Successive mutations of a minibinder against a Sphingomonas cytochrome c

The target is a cytochrome c from Sphingomonas sp., and the sequence used here may represent only one domain of the protein. Its binding site combines an exposed strand, the adjoining loops and a nearby helical surface.

Target sequence: MRRIAHMRPAAATLLLALASCSPAPAGTNDQAANTAQAAAVGDAPYDASLPMPELMTHVVQYSADGIWDRQGYVIDATGEHSLFPKNDEEWEKAESAARTLAEVTNTLLVPGRRIPEPEWDRAVASVRKLAAEAAAAAEKHDKQAFFHVGEKLDAACDECHKRYDPNFDPRYQH

Starting binder, 64 residues: MRRYRKLYEVLDEDFFKGASEEEIEAFVEKVQERIKKELGLEDENELLQRLREDLKRIYREPNR

In silico complex, binder last:
Amino acid sequence: MRRIAHMRPAAATLLLALASCSPAPAGTNDQAANTAQAAAVGDAPYDASLPMPELMTHVVQYSADGIWDRQGYVIDATGEHSLFPKNDEEWEKAESAARTLAEVTNTLLVPGRRIPEPEWDRAVASVRKLAAEAAAAAEKHDKQAFFHVGEKLDAACDECHKRYDPNFDPRYQH
Amino acid sequence: MRRYRKLYEVLDEDFFKGASEEEIEAFVEKVQERIKKELGLEDENELLQRLREDLKRIYREPNR
């Protein structure tokens, strides 16, 4: 999010502007840790203000549906009709959907959203890994692999929600 | 919060409600065989089982 993007400094001033970007004192690990904590409280170089339910609905679920909507069948009186990609362009869109999911899982690791437990990190990494596997399957036009990853992805989402979704299991309510 | 919601969707329920039990069973077996072969699934796969159950339910309980 940039506010000064439509203004440019003069060439002679450019060197001085670079010096003001990060006036860090002695390079200690405490400085890096403090910067990460400040990122969680709203002055961060990223915006984590979207609440978790909205993030899940409009970003994470939306991205996962990009995979799930491109597999399976519609069944009518004439038989089964595939939802799998049918050509190079459709497989490219399936790959893009999978890579989108892999990337957006990082939004769950942002300070302020992340629960600092190994289980949280493993759950997020599991979804990211499966999303990357779906992308690889789509890149190869591999219908069977793409379908199987979609099944594993559904299970991975459930495993995280069983532990961390307060509406899924009373053990996880805050 | 959302789960993987649908592996298939069934349309033309009026056809299935009007079909004989033999026609439904034959249709189900052919669709399952083709899907199983296309996706390399085992006989006990949950998708195949749910498909069979859903089509039989539509036939047995019209207009639910």

In the starting complex, binder residues L7, E9 and L11 form backbone hydrogen bonds with Y73 and I75 of the target strand. The binder's first helix lies across the target's Y73, I75, G79 and E80, and its far end reaches F84, K143, Q144 and F147. All structures and binding outcomes described here are computational estimates, and none has been measured. Each design mutates the binder and is compared with its parent, the best design up to that point.

The L39K mutation is predicted to be very harmful. In the parent, L39 sits at the end of the first helix among the target's Y73, F84, K143 and F147, whereas the mutant cannot be placed on the target with confidence. A lysine probably suits this spot poorly because it brings a positive charge among three aromatic rings and close to another lysine. The starting design remains the parent.

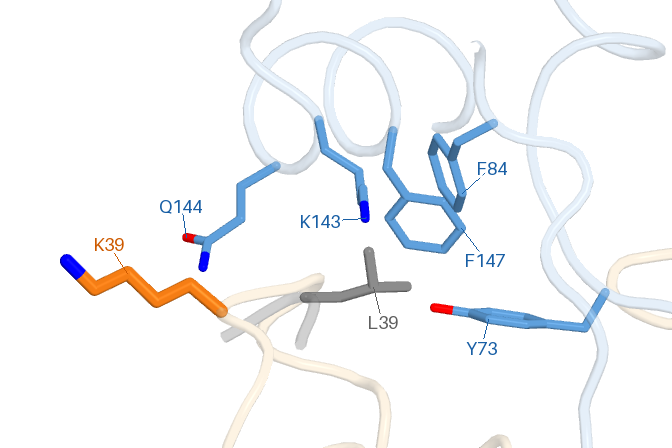
L39K laid onto the parent's pose, with the old side chain in gray, the new one in orange and target residues Y73, F84, K143, Q144 and F147 in blue. Here and below, any dashes link polar atoms that lie close in one sampled model; only those that persist from model to model count as bonds in the text.

With F16I, the modelled interaction is essentially unchanged. Neither side chain at this loop position makes a consistent contact with the target, which may explain the tolerance. A hydrogen bond from the binder's E38 backbone to the target's Q144 disappears at no evident cost. The mutation is not retained.

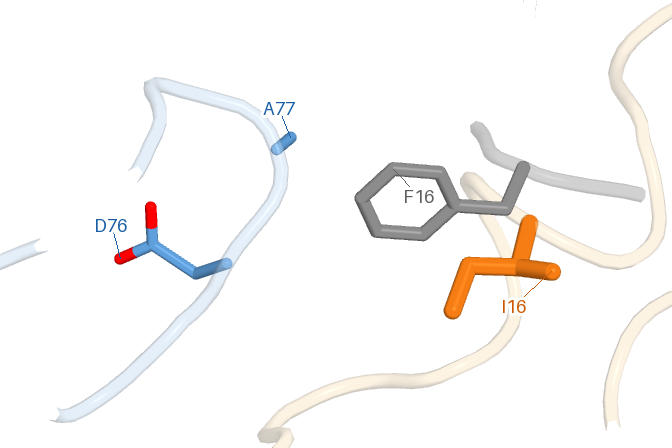
F16I, shown with target residues D76 and A77.

Together, R3Q and I35F make the modelled interaction much weaker. The parent's R3, in the N-terminal loop, only grazes the target's Q61, W68, D154 and D158, while I35 in the first helix rests against its Y73 and E80. No reliable arrangement emerges for the double mutant. A phenyl ring might crowd the helix against the target, and glutamine removes a positive charge near two aspartates, but these effects cannot be separated. Both mutations are discarded.

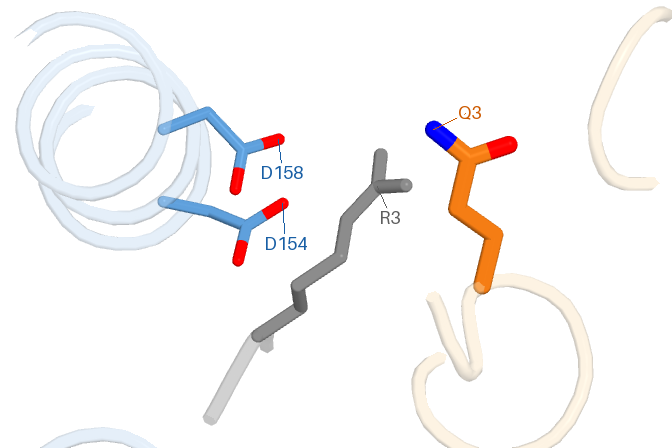
R3Q laid onto the parent's pose, near target residues D154 and D158.

R34L is predicted to be harmful. From the first helix, R34 both touches the target's E80 and forms a salt bridge with it, and leucine keeps only the touch. The lost charge pair may contribute, but so may the placement of a bulky nonpolar group beside a carboxylate. The parent keeps its arginine.

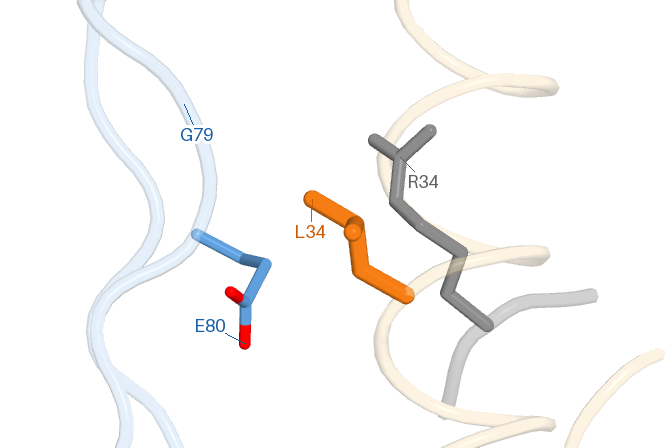
R34L beside target residues G79 and E80.

The predicted effect of L7M is neutral. This residue, just before the binder's strand, keeps its backbone hydrogen bond to the target's Y73, an interaction that needs no particular side chain. Methionine also reaches the target's F147, and new contacts join the binder's R2 and R5 to the target's D154, and its F15 to D76. These additions bring no clear advantage, and the parent is unchanged.

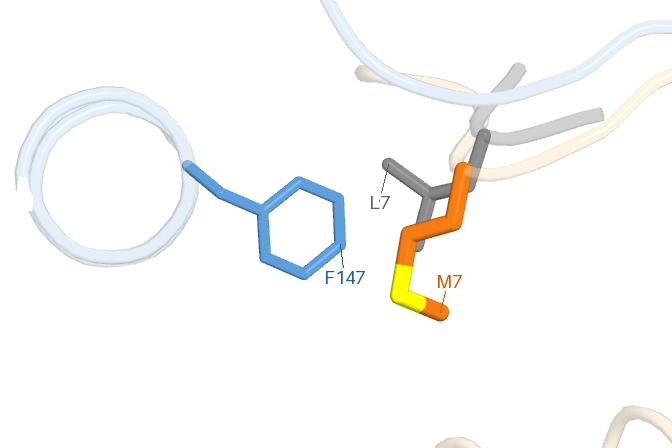
L7M and target residue F147.

F15L is predicted to be harmless. The parent's F15 lies in a loop against the target's A77, and leucine preserves this contact while adding one with D76. An aromatic ring therefore seems unnecessary here, although leucine offers no reason to replace the parent.

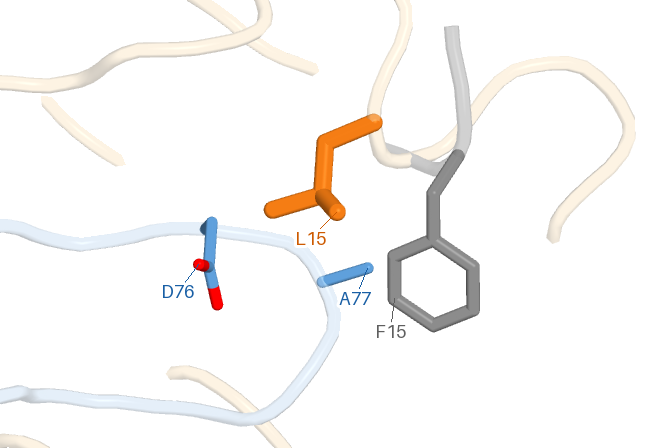
F15L next to target residues D76 and A77.

The modelled interaction becomes far weaker with F27M. In the first helix, F27 covers the target's I75 and G79, whereas methionine leaves I75 and merely brushes D76, A77 and G79. The binder's I35 also loses the target's E80, and new contacts from its R2 to D69 and its L7 to Y73 do not compensate. Because glycine has no side chain, this patch plausibly favors a broad ring that can lie close to the backbone. F27 stays.

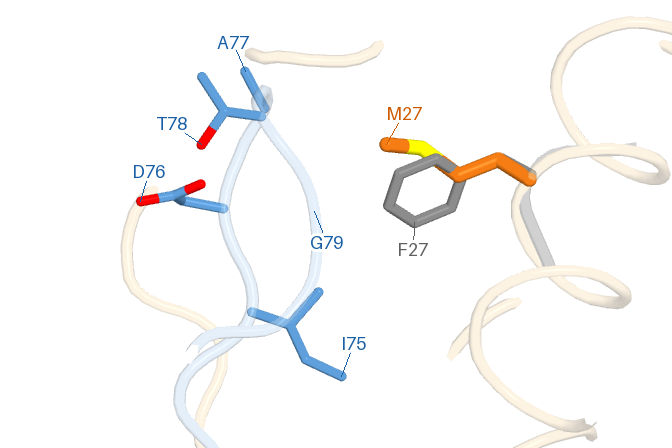
F27M with the target segment comprising I75, D76, A77, T78 and G79.

I35L proves strongly harmful in the prediction. Isoleucine contacts the target's Y73 and E80, but the leucine variant has no dependable placement. As the two residues are isomers, the likely cause is shape, with the branch near the isoleucine backbone fitting in a way that leucine cannot reproduce. This sensitivity suggests that I35F could have been enough to spoil the earlier double mutant, although it was never examined alone. The parent stands.

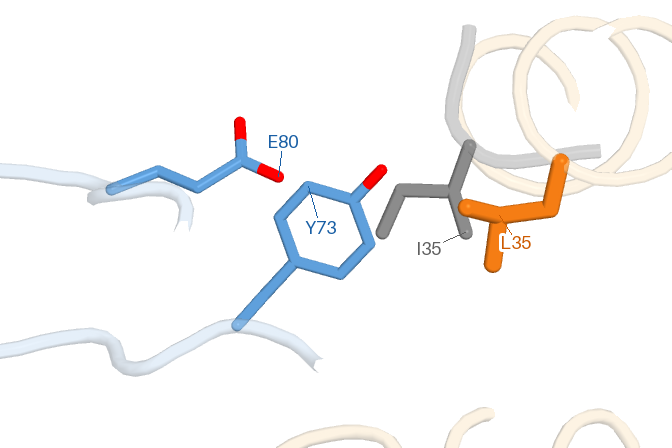
I35L alongside target residues Y73 and E80.

For L39V, the modelled interaction weakens sharply. Valine still touches the target's F84 and F147 and gains a backbone hydrogen bond to H148, but it loses Y73 and K143. Nearby, the binder's E38 loses its packing with Y73 and its bond to Q144, and I35 parts from E80, despite new contacts made by L7 and V31. Nonpolar character alone appears insufficient at position 39, where the side chain probably must also be long enough to reach Y73. Valine is not kept.

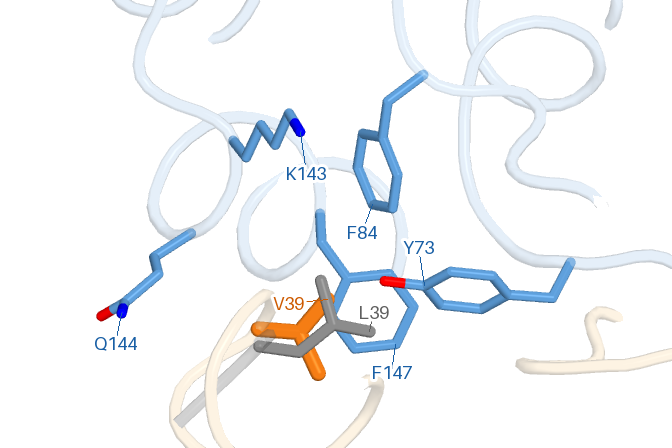
L39V among target residues Y73, F84, K143, Q144 and F147.

The combination of E38D and L39M is predicted to be helpful. The shorter D38 retains the hydrogen bond to the target's Y73 and the salt bridge with K143, while its backbone hydrogen bond moves from Q144 to K143. M39 keeps Y73 and F84, gives up K143 and F147, and meets Q144 through both packing and a backbone hydrogen bond. Further contacts link the binder's R3, R5 and L7 to the target's R171, W68 backbone and Y73, respectively. A shorter acid beside a long, flexible nonpolar residue may seat the helix end more comfortably, but neither mutation can be credited alone. The double mutant becomes the parent.

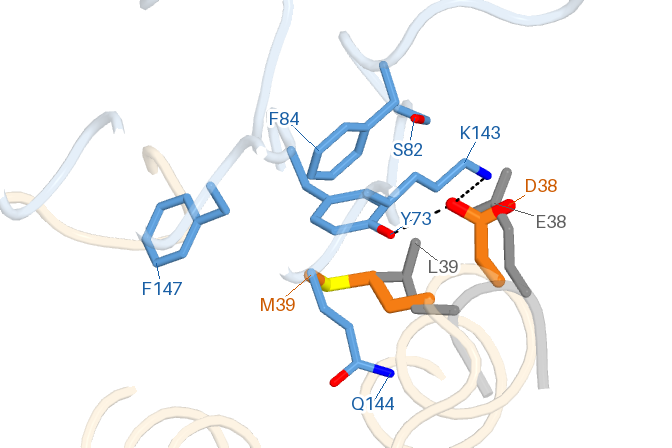
E38D and L39M, with the old binder laid onto the new pose, beside target residues Y73, S82, F84, K143, Q144 and F147.

Y4P leaves the modelled interaction about as strong as before. Tyrosine in this N-terminal loop makes only a glancing contact with the target's Q173, and proline makes no lasting one. The binder's R3 loses the target's R171, and its R50 loses a salt bridge with E151, so neither interaction seems essential. The mutation is not carried forward.

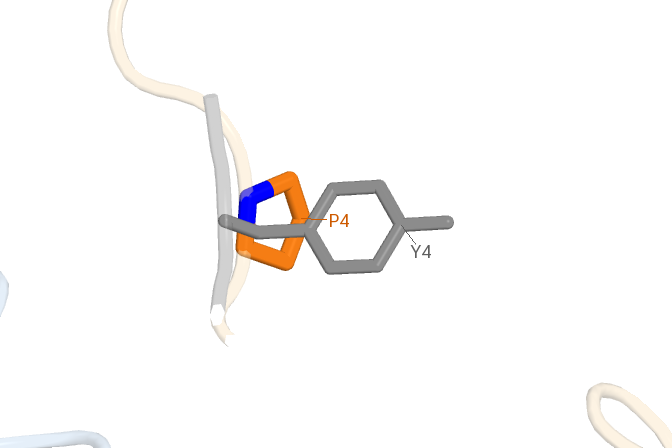
Y4P, with no target residue close enough to be drawn.

V31N is expected to do substantial harm. Valine in the first helix sits against the target's G79, and with asparagine the position of the binder becomes uncertain. A polar amide may be costly to bury in this close fit, and asparagine is also a poor helix former. The parent retains V31.

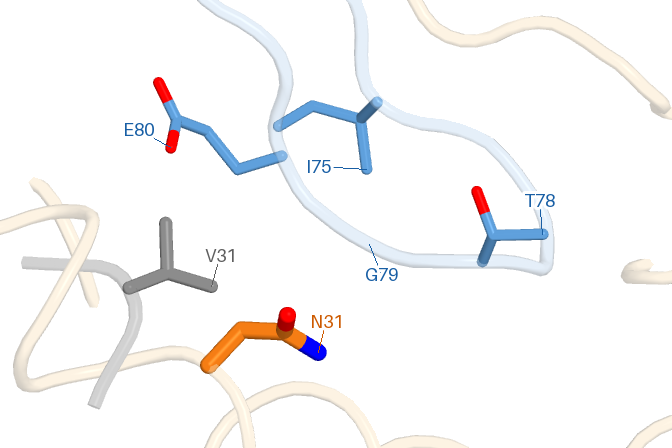
V31N near target residues I75, T78, G79 and E80.

When D38E and L41S are introduced together, the modelled interaction is greatly weakened. The parent's D38 engages the target's Y73 and K143, and L41, in the following loop, leans on Q144, but the variant yields no trustworthy complex. Glutamate was accommodated in the starting design, which casts some suspicion on the loss of nonpolar bulk at position 41. It may, however, fit less well beside M39, so the cause remains open. Neither mutation is kept.

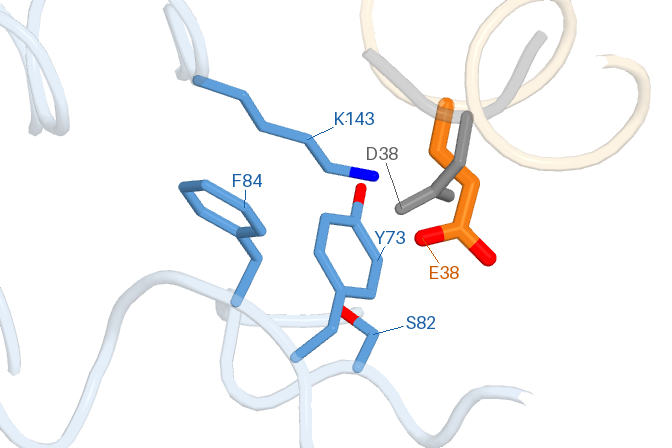
D38E laid onto the parent's pose, with target residues Y73, S82, F84 and K143.

A large predicted loss follows V31Y. Tyrosine contacts the target's I75 and E80 in place of G79, while the binder's F27 loses G79, I35 loses E80 and R3 loses R171. Gains at binder positions 4, 39 and 47 do not make up for this. The large ring probably displaces the helix from the target loop, and with the asparagine result this points to a need for a small nonpolar residue. The parent is again retained.

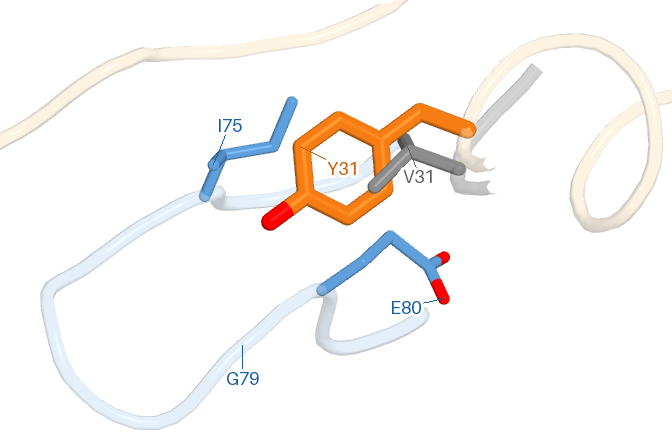
V31Y against target residues I75, G79 and E80.

K6M makes the modelled interaction weaker. Lysine and methionine at this loop position both just skim the target's F147, so the direct contacts do not explain the result. The binder's R5 loses its hydrogen bond to the target's W68 backbone and R3 loses R171, which may reflect a shift of the N-terminal loop. K6 is kept.

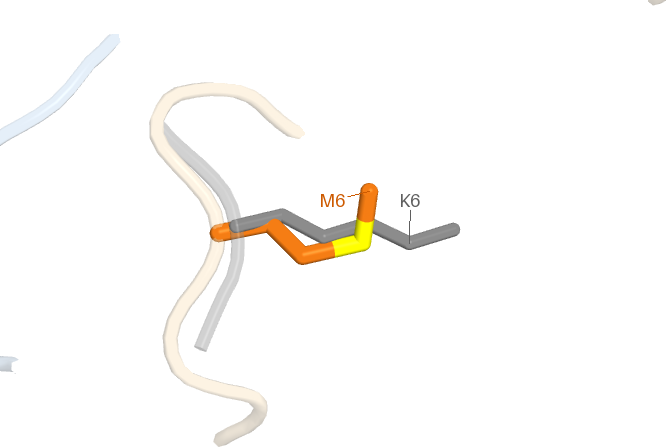
K6M, with no target residue near enough to appear.

With R34G, the modelled interaction gets stronger. Glycine gives up the salt bridge with the target's E80 and hardly contacts that residue. The binder's K30 gains a hydrogen bond to the target's T78 backbone, while R3 loses R171. Since both leucine and glycine remove the salt bridge, its loss is unlikely to be the whole explanation for R34L, although the two mutations were made in different parents. Removing the side chain may let the helix settle closer to the target loop, even though glycine usually destabilizes helices. This design becomes the parent.

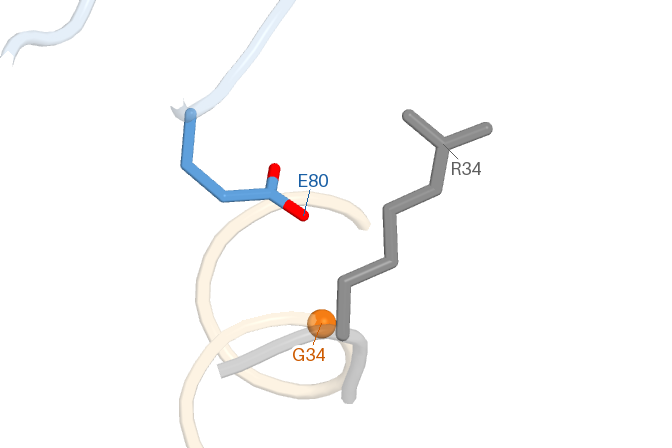
R34G and target residue E80.

The best design overall carries R34G, E38D and L39M. Its interface is modelled with confidence, and its predicted interaction is much stronger than that of the starting binder.

Final binder: MRRYRKLYEVLDEDFFKGASEEEIEAFVEKVQEGIKKDMGLEDENELLQRLREDLKRIYREPNR

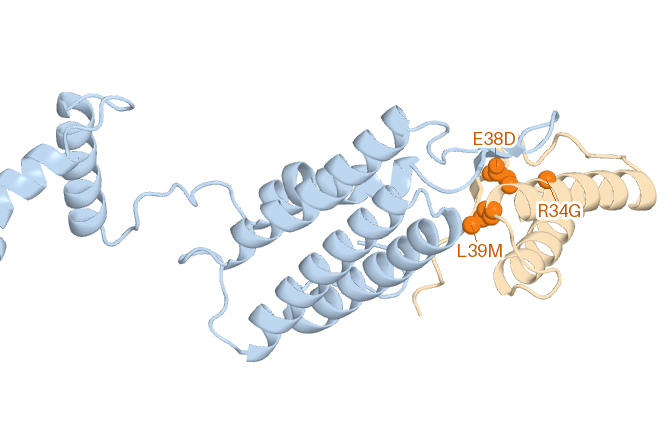
The final complex, with the target in pale blue, the binder in pale orange and the side chains that differ from the start as orange spheres.

The predictions favor a binder that pairs its backbone, through positions 7, 9 and 11, with the target's Y73 and I75, and lays a closely fitted helix over the same region. On that helix they favor an aromatic ring at 27 and a small nonpolar residue at 31, both over the target's I75 and G79, and isoleucine at 35 against Y73 and E80. At the helix end, the preferred pair is aspartate at 38, engaging the target's Y73 and K143, and methionine at 39, reaching Y73, F84 and Q144. Glycine is the best residue examined at 34, and K6 and, less certainly, L41 are worth preserving, while loop positions 4, 7, 15 and 16 tolerate the side chains tried. The changes predicted to be worth avoiding are a charged or short side chain at 39, a polar or bulky one at 31, loss of the ring at 27, and leucine at 34 or 35.